# A helical minibinder against a Nocardia protein

The target was a protein-tyrosine-phosphatase-like N-terminal domain-containing protein from Nocardia, of which this sequence may be one domain.

Target: MTDSPVDSDRQYSDLTLDQQLALRAAADRLTEEFAGVARENVVNDLLHAAYDHIADHANFDNFVPLLAERYTRELLHAADEQRTGGRSTTDA

Starting minibinder: DKLKKLLEKLKELAKENPEEYEKFVERFEKIVKEYEDGEKSEDEVIAEALKMAKNDFPDSDEGFRAILSIIAEYIASNN

The predicted pose of the binder on its target:
């Protein structure tokens, strides 16, 4: 019984259609949420990097795309706070 | 340039743990030179950096997150 012939160089060939659709939907949500902070292409790149990192430590379940979305949202949220000077409480 | 500022932040991270980050910084520096030479776009630099972070930190969530956080800050500041 042979494992994959290539370690993990495959990108889209390992994703199911359901996972691709879930990642597309997540990218659309993040792109809308962070409009003016990050362009769609870089949001997608961040999301896929987070997906691959999480997938290495998870049993490819339905939750990996959602976990990747949350991971990416936290990164972009923190970056947006850093861009605005790190003090979001000045209004309060 | 803005990508050079990103490189300098990555170099500062590497000063804290050179064994962990020095290969990433070395490879990223070469990619920035390709950008300066007009051989890569900014988007291509970022995409390649993210792929390298995945490959360089398969067992280090802190390393992966540290790199991605710095890249995300650059993305937000550059937009």
């Amino acid at each position: 019984m042979t494992d994959s012939p290539v370690d993990s160089d495959r990108q889209y060939s390992d994703l199911t259609l359901d996972q691709q659709l879930a990642l597309r939907a997540a990218a659309d949500r993040l792109t809308e949420e962070f409009a003016g902070v990050a362009r769609e292409n870089v949001v997608n790149d961040l999301l896929h990097a987070a997906y691959d990192h999480i997938a290495d430590h998870a049993n490819f379940d339905n939750f990996v795309p959602l976990l990747a979305e949350r991971y990416t949202r936290e990164l972009l949220h923190a970056a947006d706070e850093q861009r605005t000077g790190g003090r979001s409480t000045t209004d309060a | 340039d803005k990508l050079k500022k990103l490189l300098e932040k990555l170099k500062e991270l590497a000063k804290e743990n050179p064994e962990e980050y020095e290969k990433f910084v070395e490879r990223f520096e070469k990619i920035v030179k390709e950008y300066e030479d007009g051989e890569k776009s900014e988007d291509e630099v970022i995409a390649e950096a993210l792929k390298m972070a995945k490959n360089d930190f398969p067992d280090s969530d802190e390393g992966f997150r540290a790199i991605l956080s710095i890249i995300a800050e650059y993305i937000a500041s550059n937009n």

All structures here were modelled, and every stated effect on binding came from calculation rather than experiment.

The binder lay against a largely helical surface. Along its fourth helix, Phe64 packed against target Ala49, Ala50, His53 and Tyr71, and Leu68 against target Leu46 and Leu75. Binder Ala72, Glu73, Ile75, Ala76 and the terminal Asn79 extended the contact toward target Val37, Ala79 and Arg83. On the binder's third helix, Leu50 met target Asp45 and Leu46. Salt bridges joined binder Asp43 to target Arg39 and binder Arg65 to target Glu74.

Each mutant was made from, and compared with, the incumbent, the best design up to that point. All substitutions refer to the binder.

## p.Phe64Trp + p.Ala72Trp + p.Ala76Trp + p.Asn79Asp

This mutant was predicted to bind far more weakly than the starting design. It could not be placed reliably on the target, so its contacts were unknown. Three tryptophans on the binding face of helix 4, two replacing alanines, may have been too bulky to let the surfaces meet.

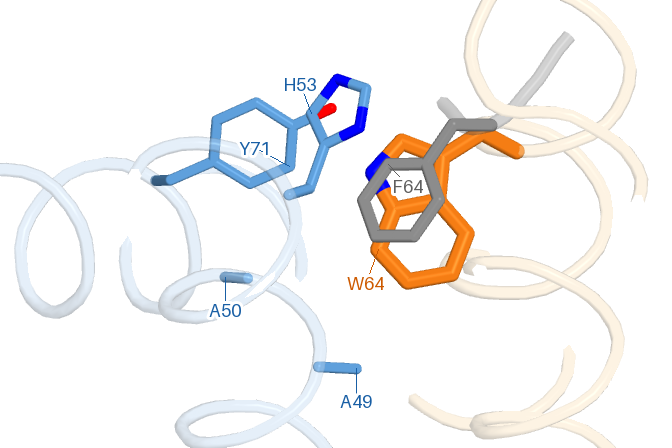
The p.Phe64Trp substitution, overlaid on the earlier pose beside target Ala49, Ala50, His53 and Tyr71, with the old side chain gray, the new one orange and target residues blue. Only one of the repeated predictions is pictured each time, with dashes for its possible hydrogen bonds; some don't hold up in repeat predictions, and the text doesn't count them.

## p.Ala72Thr + p.Ala76Val

The pair was predicted to bind more tightly and became the incumbent. Binder Ala72 had touched only target Leu75, whereas threonine also reached Leu76 and Ala79. Binder Val76 kept the alanine's contacts with target Ala79 and Arg83 and added Val37. Small branched side chains probably filled space that alanine left empty, outweighing lost contacts with target Gln82 and Ala38.

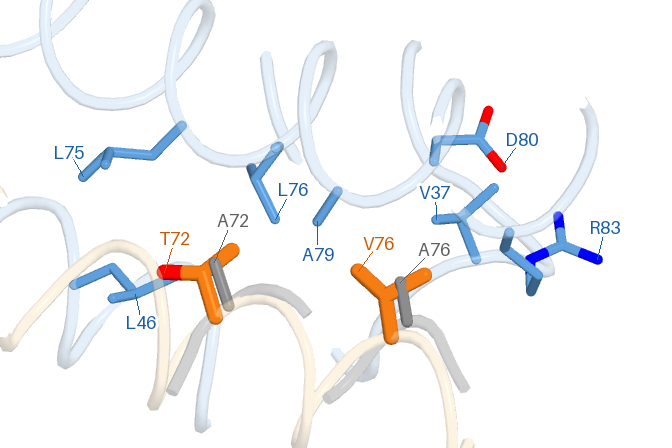
The p.Ala72Thr and p.Ala76Val substitutions among target Val37, Leu75, Leu76, Ala79 and Arg83.

## p.Leu10Phe + p.Pro58Arg + p.Glu73Gln + p.Ser77Ala

A stronger binder was expected, and all four substitutions were carried forward. In the binder's loop, Arg58 preserved the backbone hydrogen bond to target His57 and formed a salt bridge with Asp56, which binder Lys54 relinquished. Binder Gln73 still packed against target Ala79 and gained a hydrogen bond to Gln82. Binder Ala77 grazed target Arg83, while Phe10 made no lasting contact. The new polar pairings plausibly helped, though neither was tested alone.

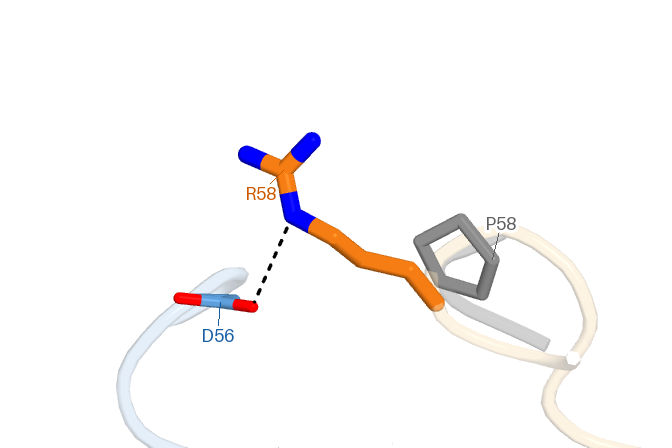
The p.Pro58Arg substitution beside target Asp56.

## p.Asp43Glu + p.Phe57Tyr + p.Arg58Trp + p.Arg65Lys

Predicted binding was much weaker. Binder Glu43 retained the salt bridge to target Arg39 but lacked the hydrogen bond that aspartate made to Asn41. Binder Trp58 held the backbone bond to target His57 but had no charge to offer Asp56. Light contacts from binder Tyr57 to target Asp56, and packing of binder Lys65 against target Tyr71, apparently did not compensate.

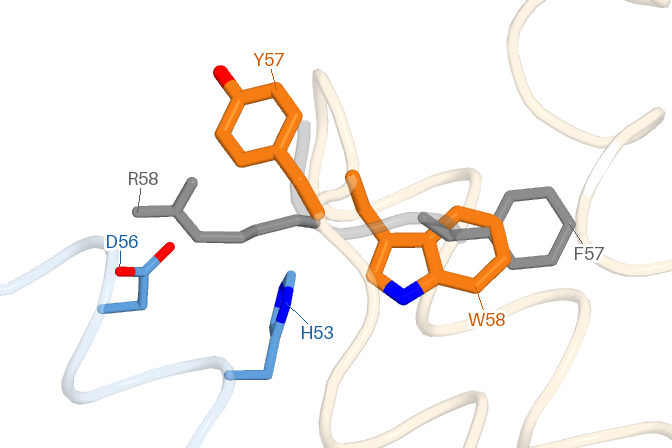
The p.Arg58Trp and p.Phe57Tyr substitutions near target His53 and Asp56.

## p.Leu68Tyr + p.Val76Thr + p.Ala77Val

The mutant was expected to be a weaker binder, despite new contacts. Where binder Leu68 had rested on target Leu75, tyrosine also reached Ala50 and Tyr71 and hydrogen-bonded to target Thr72 and the Leu46 backbone. Binder Val77 packed against target Arg83. However, binder Thr76 lost valine's contact with target Asp80, and the binder's own Thr72 left target Leu75 and Leu76. The larger ring may have disturbed the neighbouring fit.

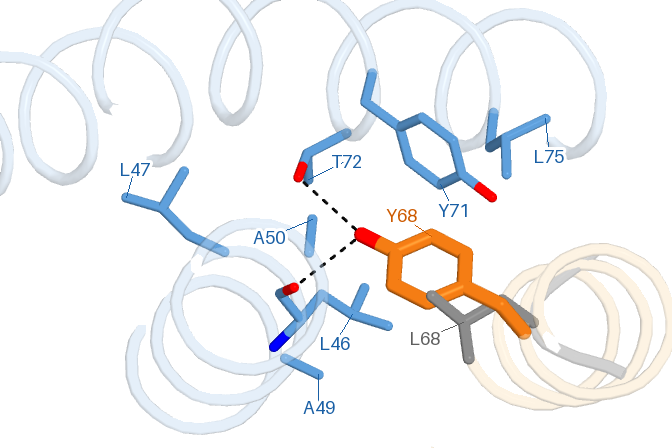
The p.Leu68Tyr substitution among target Leu46, Ala50, Tyr71, Thr72 and Leu75.

## p.Asp43Gly + p.Leu68Phe + p.Val76Tyr + p.Asn79Met

This combination was predicted to bind much more weakly, and no dependable complex emerged. Glycine removed the carboxylate that paired with target Arg39 and Asn41. Methionine replaced an asparagine that hydrogen-bonded to the target's Gly36 backbone, and two aromatic rings took over compact packing positions. Any of these could have contributed.

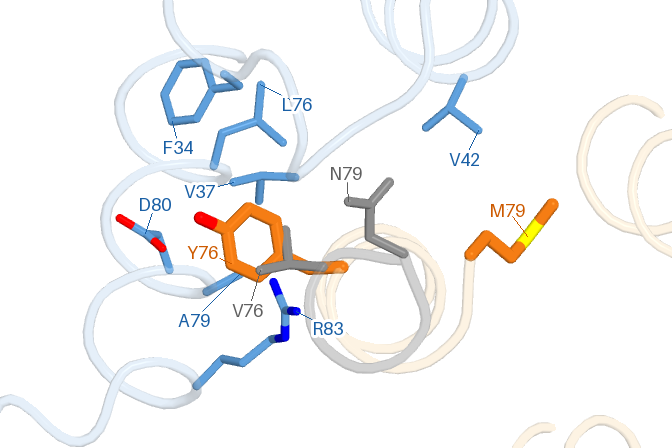
The p.Val76Tyr and p.Asn79Met substitutions near target Phe34, Val37, Ala79 and Arg83.

## p.Asp1Ser + p.Asp61Pro + p.Ile75Ala

These substitutions were predicted to tighten binding, and the mutant became the incumbent. The contacts did not explain the gain. Binder Pro61 merely brushed target His53, to which aspartate had hydrogen-bonded. Binder Ala75 kept target Val42 but lost Leu46, and Ser1 stayed clear of the interface. Proline may have steadied the start of helix 4, or alanine may have eased its seating.

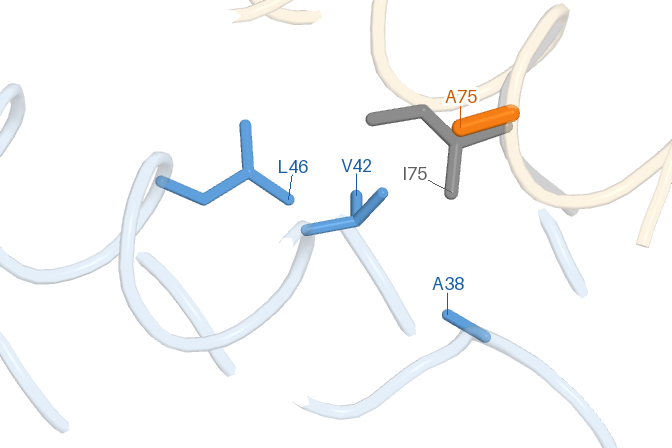
The p.Ile75Ala substitution beside target Ala38, Val42 and Leu46.

## p.Phe64Met + p.Leu68Pro

A far weaker binder was expected. Binder Met64 still packed against target His53 and made a backbone hydrogen bond to Tyr71, but lost the ring's contacts with Ala49 and Ala50. Binder Pro68 only skimmed target Leu75 and its neighbours. Proline lacks the amide hydrogen needed in mid-helix, so it may also have distorted helix 4.

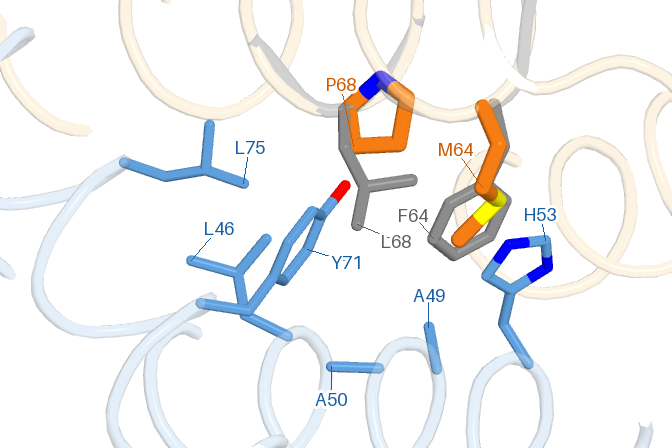
The p.Phe64Met and p.Leu68Pro substitutions facing target Leu46, Ala49, Ala50, His53, Tyr71 and Leu75.

## p.Phe64Thr + p.Val76Tyr

Binding was predicted to be far weaker, with the mutant's position on the target unresolved. Threonine was probably too short to span the patch that binder Phe64 covered. Tyrosine may have posed the opposite problem where binder Val76 had fitted among target Val37, Ala79 and Arg83.

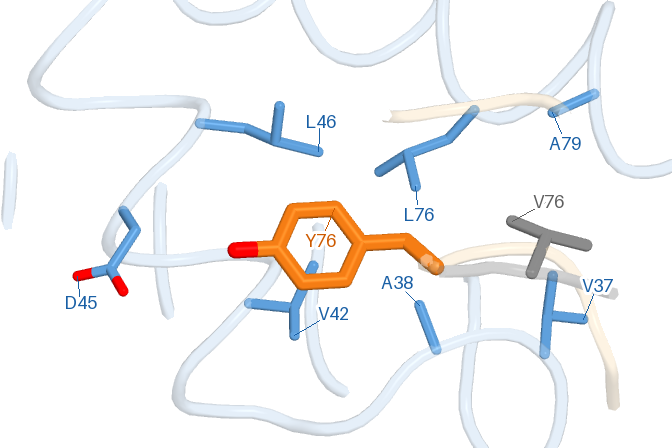
The p.Val76Tyr substitution, overlaid on the earlier pose near target Val37, Val42, Leu46, Leu76 and Ala79.

## p.Asp43Leu + p.Ala47Asp + p.Gln73Met

The mutant was predicted to bind much more weakly. Binder Leu43 gave up the salt bridge to target Arg39 and hardly reached Asn41. On the same helix, Asp47 put a negative charge beside target Asp45, where alanine had been neutral. Binder Met73 preserved packing against target Ala79 and Gln82 but lost the hydrogen bond. Each substitution thus appeared to worsen a polar match.

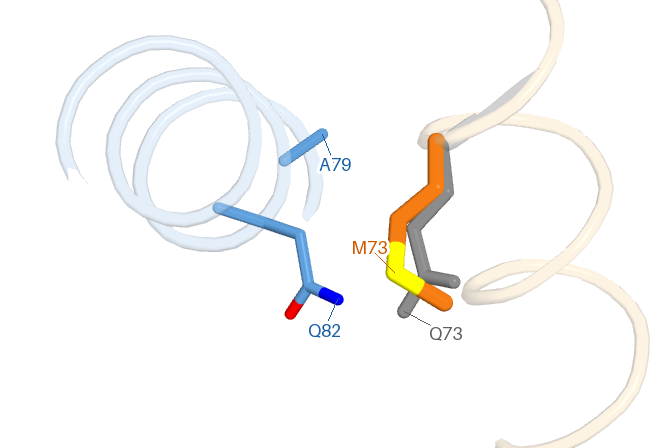
The p.Gln73Met substitution beside target Ala79 and Gln82.

## p.Phe64Tyr + p.Leu68Ala + p.Gln73Tyr + p.Val76Ala

This set was expected to make a much weaker binder. Packing thinned along helix 4: Tyr64 lost target Ala50, Ala68 scarcely met target Leu75, and Ala76 retained only target Ala79. Binder Tyr73 lay against target Gln82 without hydrogen-bonding to it. The alanines probably left gaps that rings elsewhere could not fill.

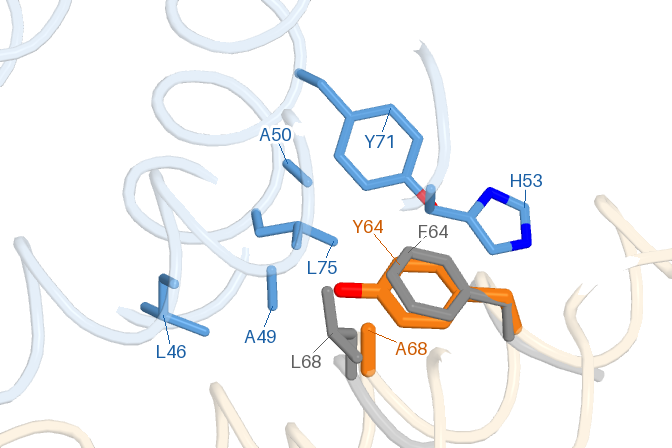
The p.Phe64Tyr and p.Leu68Ala substitutions near target Leu46, Ala49, Ala50, His53, Tyr71 and Leu75.

## p.Arg58Pro + p.Gln73Ser + p.Ala75Ile + p.Val76Ala

Much weaker binding was predicted, and the modelled arrangement was too uncertain to interpret. Three substitutions restored starting residues, while serine shortened the side chain that had reached target Gln82. Losing the charge facing target Asp56 and the valine facing Val37 may have mattered, but the effects could not be separated.

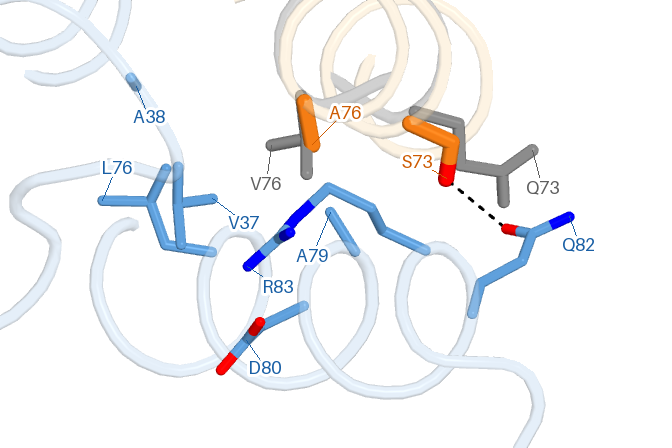
The p.Val76Ala and p.Gln73Ser substitutions near target Val37, Ala79, Gln82 and Arg83.

## p.Arg58Met + p.Phe64Lys + p.Leu68Tyr

A much weaker binder was expected here. Binder Met58 lost both the salt bridge to target Asp56 and the backbone bond to His57. Binder Lys64 packed only against target His53, while binder Tyr68 spread onto target Ala49, His53 and Tyr71. A ring supplied from the next helical turn apparently could not make up for these losses.

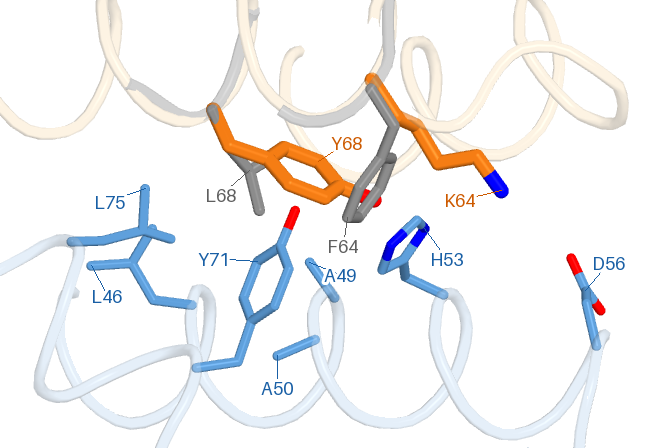
The p.Leu68Tyr and p.Phe64Lys substitutions among target Ala49, Ala50, His53, Tyr71 and Leu75.

## p.Lys2Ala + p.Glu16Arg + p.Lys23Arg + p.Ile31Leu

Predicted binding was essentially unchanged, and the incumbent was retained. All four positions lay in the binder's first two helices and made no sustained target contact before or after substitution, which probably explained the tolerance.

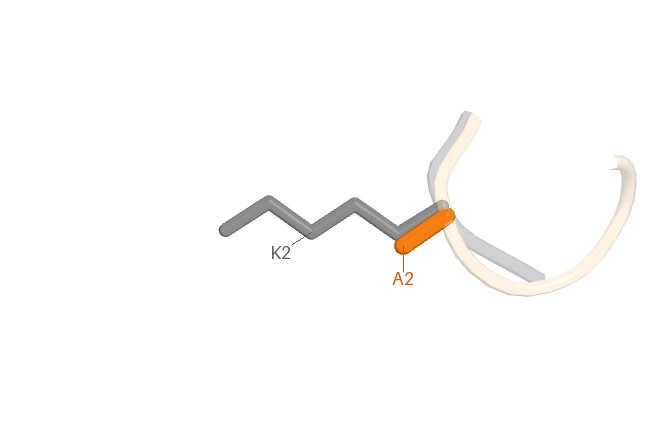
The p.Lys2Ala substitution, with no target residue near enough to be shown.

## p.Phe64Tyr + p.Leu68His + p.Asn79His

The mutant was predicted to bind far more weakly. Binder Tyr64 hydrogen-bonded to the backbone of target Ala49 and Ala50 but packed only against His53. Binder His68 bonded to the target's Leu46 backbone and added packing there and at Tyr71. Binder His79 largely reproduced asparagine's contacts. Meanwhile, binder Gln73 lost its hydrogen bond and Ala75 left target Val42. The new bonds may not have repaid the cost of burying polar groups.

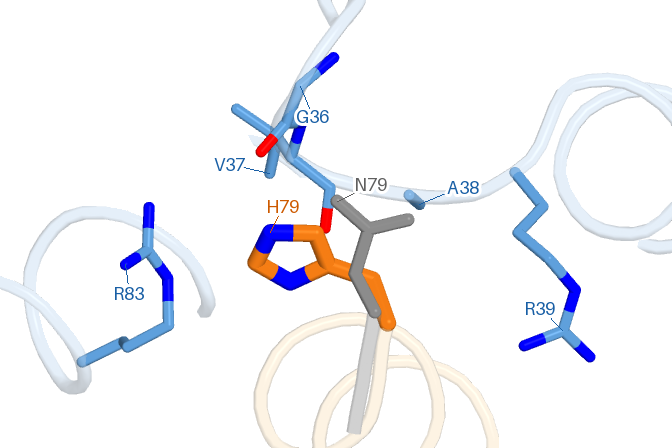
The p.Asn79His substitution beside target Gly36, Val37 and Ala38.

## p.Leu50Phe + p.Lys54Asp + p.Arg58Leu

This mutant was expected to be a weaker binder. Binder Lys54 had formed a salt bridge with target Asp52. Aspartate instead faced like charges at target Asp52 and Asp56, although it hydrogen-bonded to the His53 backbone. Binder Leu58 lost steady contact altogether, and Phe50 kept target Asp45 and Leu46 but not Ala49. Removing two positive charges from this acidic edge was a likely cause.

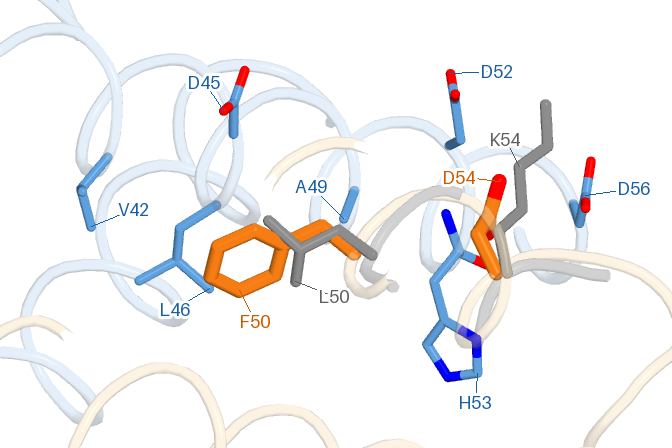
The p.Leu50Phe and p.Lys54Asp substitutions near target Asp45, Leu46, Ala49, Asp52 and Asp56.

## p.Asp43Arg + p.Arg58Phe

Far weaker binding was predicted. Binder Arg43 replaced the bonds to target Arg39 and Asn41 with a like-charge encounter at Arg39. Binder Phe58 no longer engaged target Asp56 or His57. New contacts from binder Lys54 to target Tyr12 and Ala49 seemingly could not offset the loss of both salt bridges.

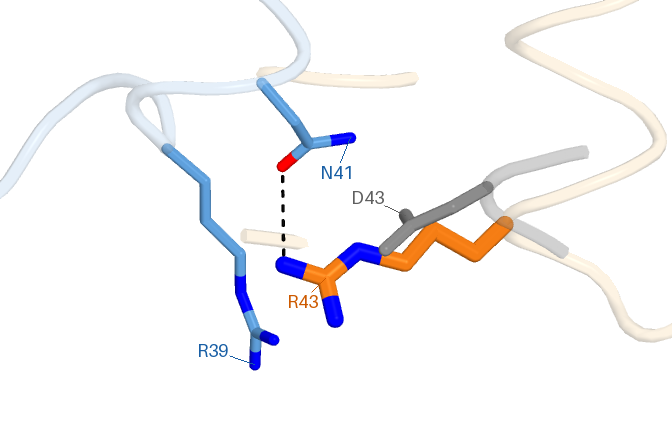
The p.Asp43Arg substitution beside target Arg39 and Asn41.

## The final design and the target's preferences

The best design overall carried p.Asp1Ser + p.Leu10Phe + p.Pro58Arg + p.Asp61Pro + p.Ala72Thr + p.Glu73Gln + p.Ile75Ala + p.Ala76Val + p.Ser77Ala. It was predicted to bind far more tightly than the starting design, through a confidently modelled interface.

Final sequence: SKLKKLLEKFKELAKENPEEYEKFVERFEKIVKEYEDGEKSEDEVIAEALKMAKNDFRDSPEGFRAILSIITQYAVANN

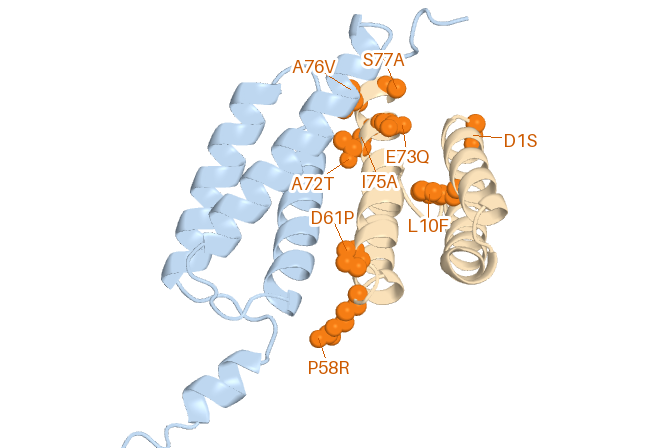
The final complex, with the target pale blue, the binder pale orange and side chains differing from the start as orange spheres.

Because substitutions always came in groups, preferences at single positions remained inferences. At the centre, the predictions favored nonpolar side chains of matched size: binder Phe64 against target Ala49, Ala50, His53 and Tyr71, binder Leu68 against target Leu75, and binder Leu50 against target Asp45, Leu46 and Ala49. Toward the end of helix 4, they favored compact residues, with branched Thr72 and Val76 flanking target Ala79 and a small Ala75 against target Val42.

Around the rim, the predictions favored complementary polar groups. Binder Asp43 suited target Arg39 and Asn41, while binder Lys54, Arg58 and Arg65 matched target Asp52, Asp56 and Glu74. Binder Gln73 and Asn79 supplied hydrogen bonds to target Gln82 and the Gly36 backbone.

They disfavored replacing binder Phe64 or Leu68, even for extra hydrogen bonds, as well as aromatic bulk at binder positions 72 and 76, proline in mid-helix, uncharged residues at binder position 58, and like charges facing target Arg39, Asp45, Asp52 or Asp56.